Reading a nanobody interface on a PepSY domain-containing protein

A methionine, with its long, flexible, sulfur-bearing side chain, sits in a loop near the C-terminus of the target, a PepSY domain-containing protein. The site extends from there across neighboring strands to a helix, and the binder is a 126-residue nanobody. All structures and binding outcomes here come from prediction, and none has been measured.

Target sequence: MASVSSKEDIERESKRVIGALYGNVTDFKVNETFQIPEKGPRQAWDVQVRFMLNGLKYTVDLEIQEKDGQVTNARLLDTMTPL

Starting binder: EVQLVESGGGLVQPGGSLRLSCAASGRLSDYNVMAWYRQAPGKGRELVAGINSKGRIAYADSVKGRFTISRDNAKNTLYLQMNSLRPEDTAVYYCVAIKFSDLRHSGSGNGLYSYWGQGTLVTVSS

Numbering runs sequentially along each chain, without an antibody scheme. Each trial modifies the template, meaning the best design so far, and its substitutions carry forward only if the variant becomes the new template.

True or false: the S53→R, L103→S variant is expected to outperform the starting template in binding the target.

Prediction: False, it would underperform. In CDR3, L103 lies against target V71, N73 and A74, whereas serine only grazes A74. CDR2 position 53 makes no lasting contact either way, so lost nonpolar packing is the likelier cause.

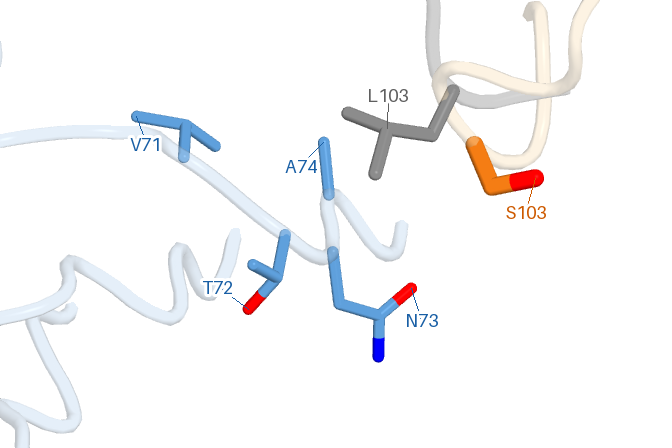
L103→S near target V71, N73 and A74, with the old side chain gray, the new one orange and target residues blue. Throughout, dashed lines are the polar contacts of just the one model drawn; only those that persist from model to model count as bonds in the text.

Does the G107→V variant outperform the template at predicted binding?

Prediction: Yes, by a wide margin, and it becomes the template. The CDR3 glycine has no stable contact, but valine nestles against target L21, V71, T72, N73 and A74 and forms a backbone hydrogen bond with V71. Binder H105 gains a backbone bond to target T72, while binder L103 now meets target L21 and bonds to the backbone of A74 instead of packing there. Valine probably both covers nonpolar surface and steadies the loop.

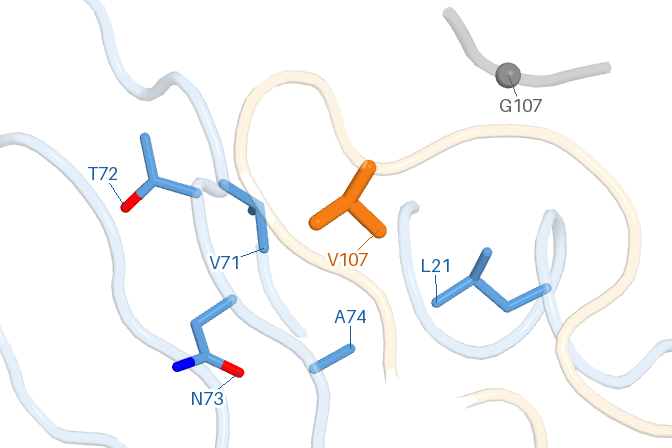
G107→V beside target L21 and V71 to A74, with the old binder overlaid on the new pose.

Will L103→E let the modelled binder engage the target more strongly?

Prediction: No, less strongly. Glutamate keeps neither leucine's contact with target L21 nor its backbone bond to A74. Binder H105 and V107 also lose their backbone bonds, suggesting that a charge beside this nonpolar patch unsettles the loop.

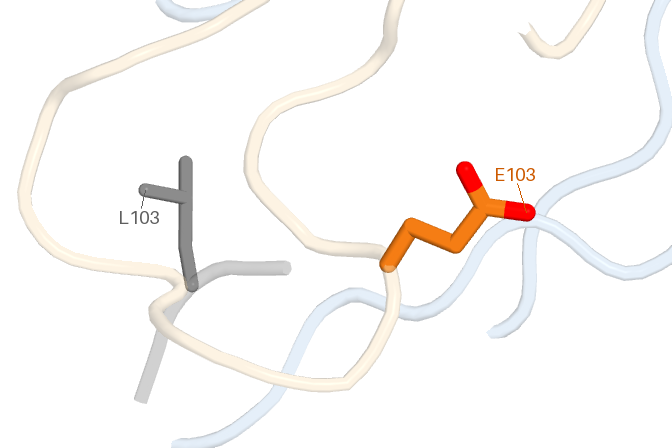
L103→E, with the old binder overlaid on the new pose and no target residue near enough to draw.

True or false: the N52→T variant is expected to bind better than the template.

Prediction: False, it would underperform. In CDR2, N52 hydrogen-bonds to both the backbone and side chain of target T79 and rests against M80. Threonine merely packs against T79, perhaps because its shorter polar arm cannot reach the same partners.

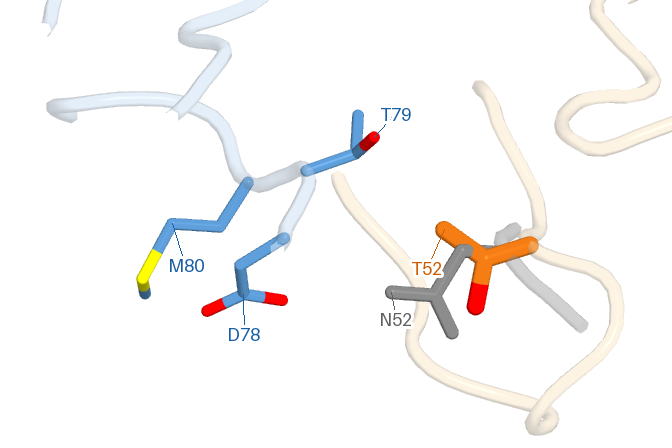
N52→T beside target D78, T79 and M80.

Does the N32→D, S108→T variant outperform the template at predicted binding?

Prediction: Yes, it outperforms, and both substitutions carry forward. CDR1 residue 32 leans on target L76 before and after. CDR3 residue 108 loses a faint touch on target L21, and binder V107 loses its backbone bond to target V71. These contacts do not explain the gain, and neither substitution can be credited alone.

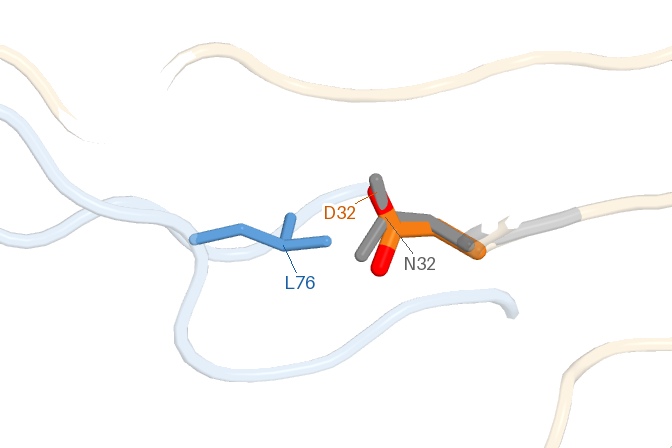
N32→D beside target L76.

Will D32→E with F100→L let the modelled binder engage the target more strongly?

Prediction: No, far less strongly. Binder residue 32 still meets target L76, and CDR3 residue 100 still meets target Y22, Y58 and L76. Leucine may fit the tyrosines less well than a flat aromatic ring does, though the longer glutamate could also contribute.

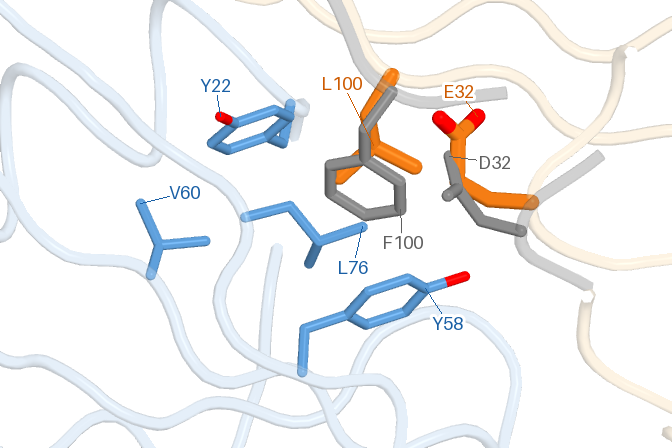
F100→L and D32→E with target Y22, Y58, V60 and L76.

True or false: the D32→W, F100→L variant is expected to outperform the template in binding.

Prediction: False, it would fall far short. Tryptophan reaches target T79 as well as L76, leucine keeps the phenylalanine's partners, and CDR3 even gains hydrogen bonds. The contacts do not account for the decline, but both leucine variants lack the binder's D32 and F100, so either loss may matter.

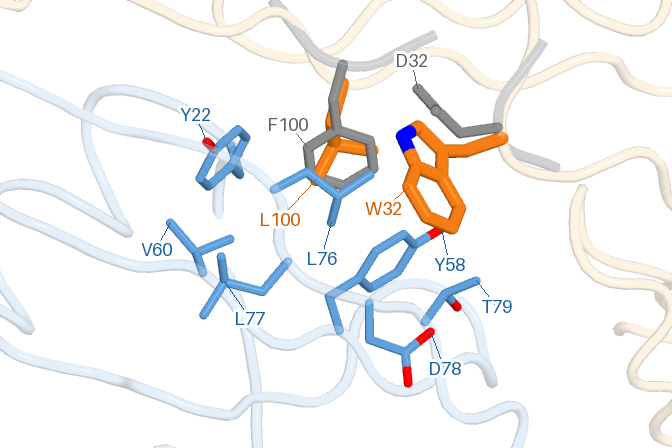
F100→L and D32→W with target Y22, Y58, L76 and T79.

Does the D102→F, H105→G variant outperform the template at predicted binding?

Prediction: No, it underperforms badly. In CDR3, D102 only skims target A74 and R75, while phenylalanine spreads over L21 and V71 to A74. Binder L103 and V107 lose their hold on target L21, and the backbone bonds from binder positions 103 and 105 disappear. The ring may displace its neighbors, and glycine may loosen the loop.

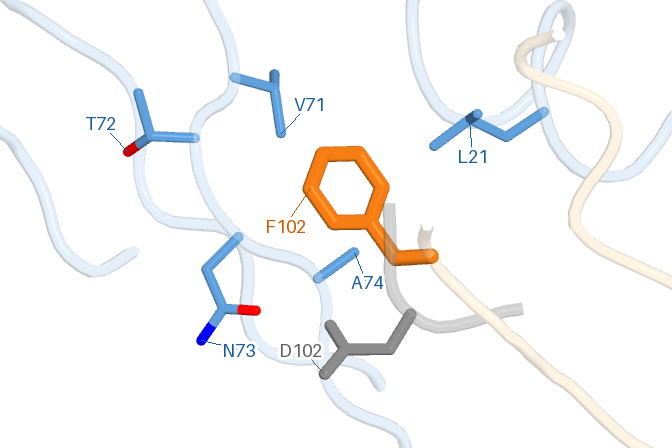
D102→F beside target L21 and V71 to A74, with the old binder overlaid on the new pose.

Will N52→L with R56→I let the modelled binder engage the target more strongly?

Prediction: No, far less strongly. The variant cannot be placed reliably on the target, so its contacts are unknown. These nonpolar CDR2 side chains could not reproduce N52's hydrogen bonds to target T79 or R56's salt bridge with target D78.

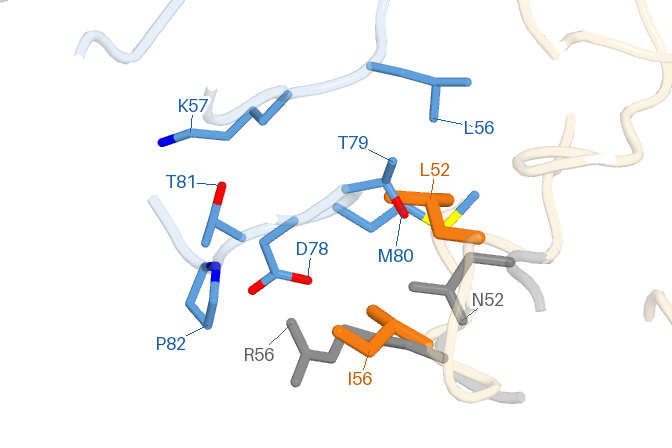
R56→I and N52→L near target D78, T79 and M80, with the variant overlaid on the template's pose.

True or false: the G50→V, L103→K variant is expected to bind better than the template.

Prediction: False, it would do much worse. In the template, G50 of CDR2 brushes target M80 and L103 rests on target L21, but no dependable arrangement emerges for the variant. Valine might crowd CDR2, while lysine would bring charge to a nonpolar patch.

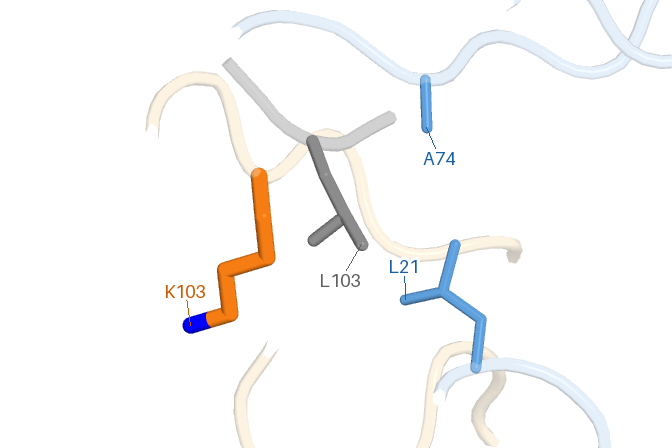
L103→K with target L21 and A74.

Does the A58→L, V107→Y variant outperform the template at predicted binding?

Prediction: No, it underperforms. Tyrosine keeps valine's partners and adds hydrogen bonds to the target backbone at T72, N73 and A74. In CDR2, leucine trades alanine's close fit on target M80 for glancing contacts with G55, L56 and M80. Extra bulk at either position may outweigh the new bonds.

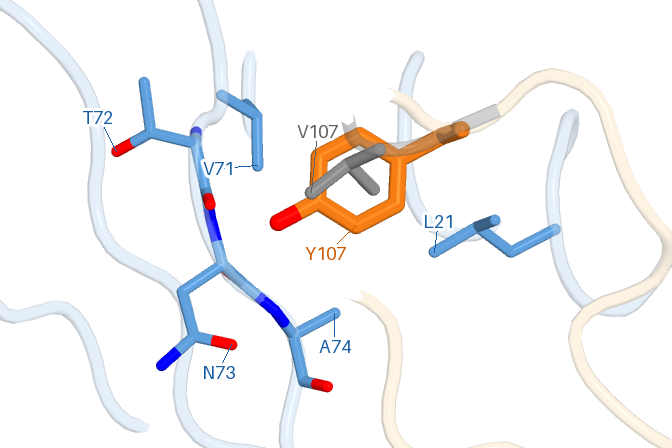
V107→Y beside target L21 and V71 to A74.

Will D32→N with L112→P let the modelled binder engage the target more strongly?

Prediction: No, far less strongly, and its placement is uncertain. The template's D32 contacts target L76, and its CDR3 residue L112 contacts target Y22. Earlier designs dock with asparagine at 32, so suspicion falls mainly on proline, which restricts the backbone.

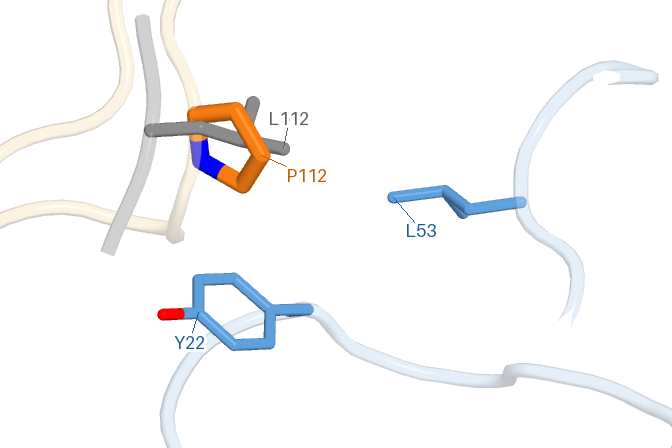
L112→P with target Y22 and L53.

True or false: the F100→S, D102→S variant is expected to outperform the template in binding.

Prediction: False, it would underperform. Serine at binder position 100 keeps target L76 but loses Y22 and Y58, while position 102 remains peripheral. Lost aromatic packing is a plausible cause, perhaps cushioned by a new contact between binder L112 and target Y58.

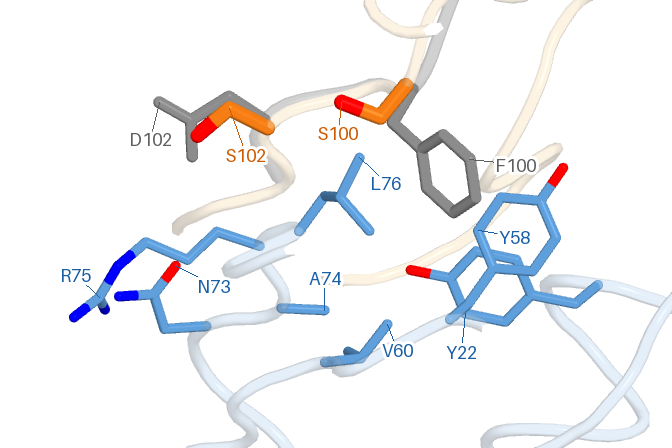
F100→S and D102→S with target Y22, Y58, A74, R75 and L76.

Does the R56→L variant outperform the template at predicted binding?

Prediction: No, they perform about alike, and the template stays. Leucine gives up the salt bridge to target D78 and only grazes T79 and M80, and binder A58 also slips off target M80. The salt bridge therefore seems dispensable, which points toward N52→L as the costlier partner of R56→I earlier.

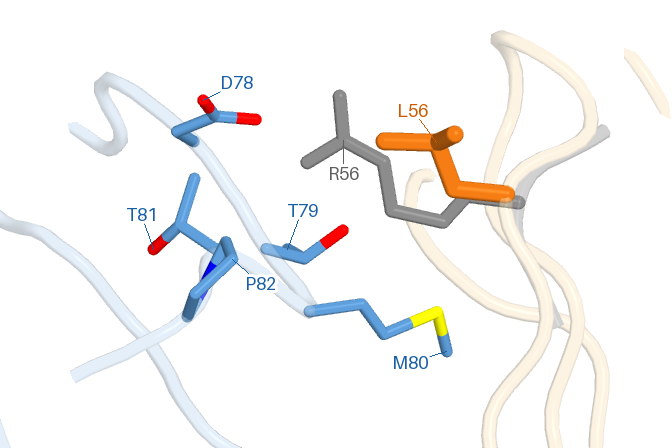
R56→L beside target D78, T79, M80 and P82.

Will R104→T let the modelled binder engage the target more strongly?

Prediction: No, about as strongly, so arginine stays. Both residues make only light contact with target T72 and N73, suggesting that this CDR3 side chain contributes little.

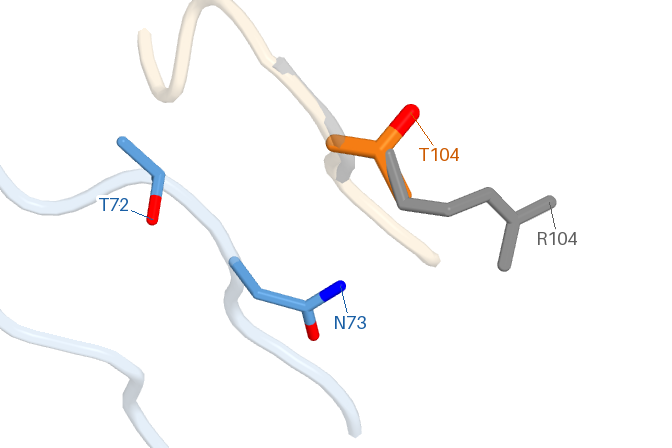
R104→T beside target T72 and N73.

True or false: the F100→W, L103→F variant is expected to bind better than the template.

Prediction: False, it would underperform severely. Tryptophan keeps target Y22 and L76 but exchanges Y58 for V60. Phenylalanine at 103 holds target A74 but loses L21, and binder G111 loses its backbone bond to that same leucine. The larger rings may keep CDR3 from seating closely.

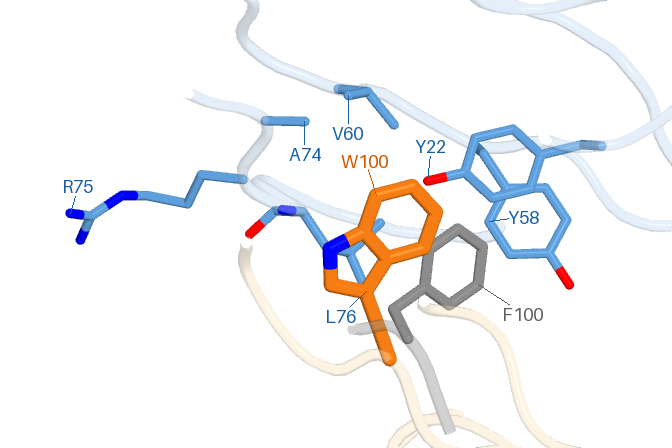
F100→W among target Y22, Y58, V60 and L76.

Does the I57→T, S101→L variant outperform the template at predicted binding?

Prediction: Yes, it outperforms and becomes the template. Before and after, CDR2 residue 57 only brushes target M80, and CDR3 residue 101 only brushes target A74. The contacts leave the gain unexplained, and it belongs to the pair.

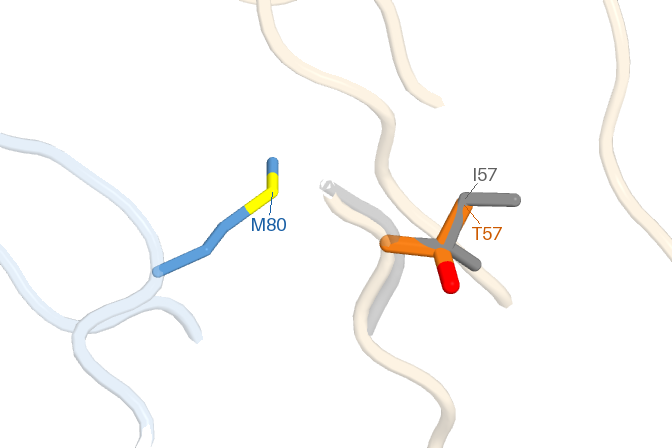
I57→T beside target M80.

The best design overall carries N32→D, I57→T, S101→L, G107→V and S108→T. It has a confidently modelled interface and is predicted to bind far better than the start.

Final binder: EVQLVESGGGLVQPGGSLRLSCAASGRLSDYDVMAWYRQAPGKGRELVAGINSKGRTAYADSVKGRFTISRDNAKNTLYLQMNSLRPEDTAVYYCVAIKFLDLRHSVTGNGLYSYWGQGTLVTVSS

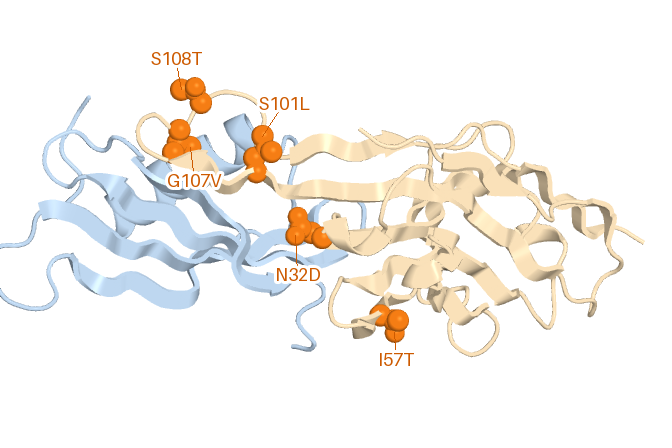
The final complex, with the target pale blue, the binder pale orange and side chains that differ from the start as orange spheres.

The predictions favor a CDR3 that lays moderately sized nonpolar side chains, V107 and L103, on the patch formed by target L21 and V71 to A74, supported by backbone hydrogen bonds from binder positions 103, 105 and 111. They also favor keeping F100 against target Y22, Y58 and L76, and L112 against target Y22, though that evidence comes from paired substitutions.

Around target T79 and M80, the preferred binder has a hydrogen-bonding asparagine at 52 and keeps small residues at 50 and 58. Binder D32 with T108, and T57 with L101, are favored as pairs, while the arginines at 56 and 104 appear replaceable. The predictions argue against polar or charged side chains at binder position 103 and, less certainly, against proline at 112 or added aromatic bulk in CDR3, even where that bulk makes new contacts.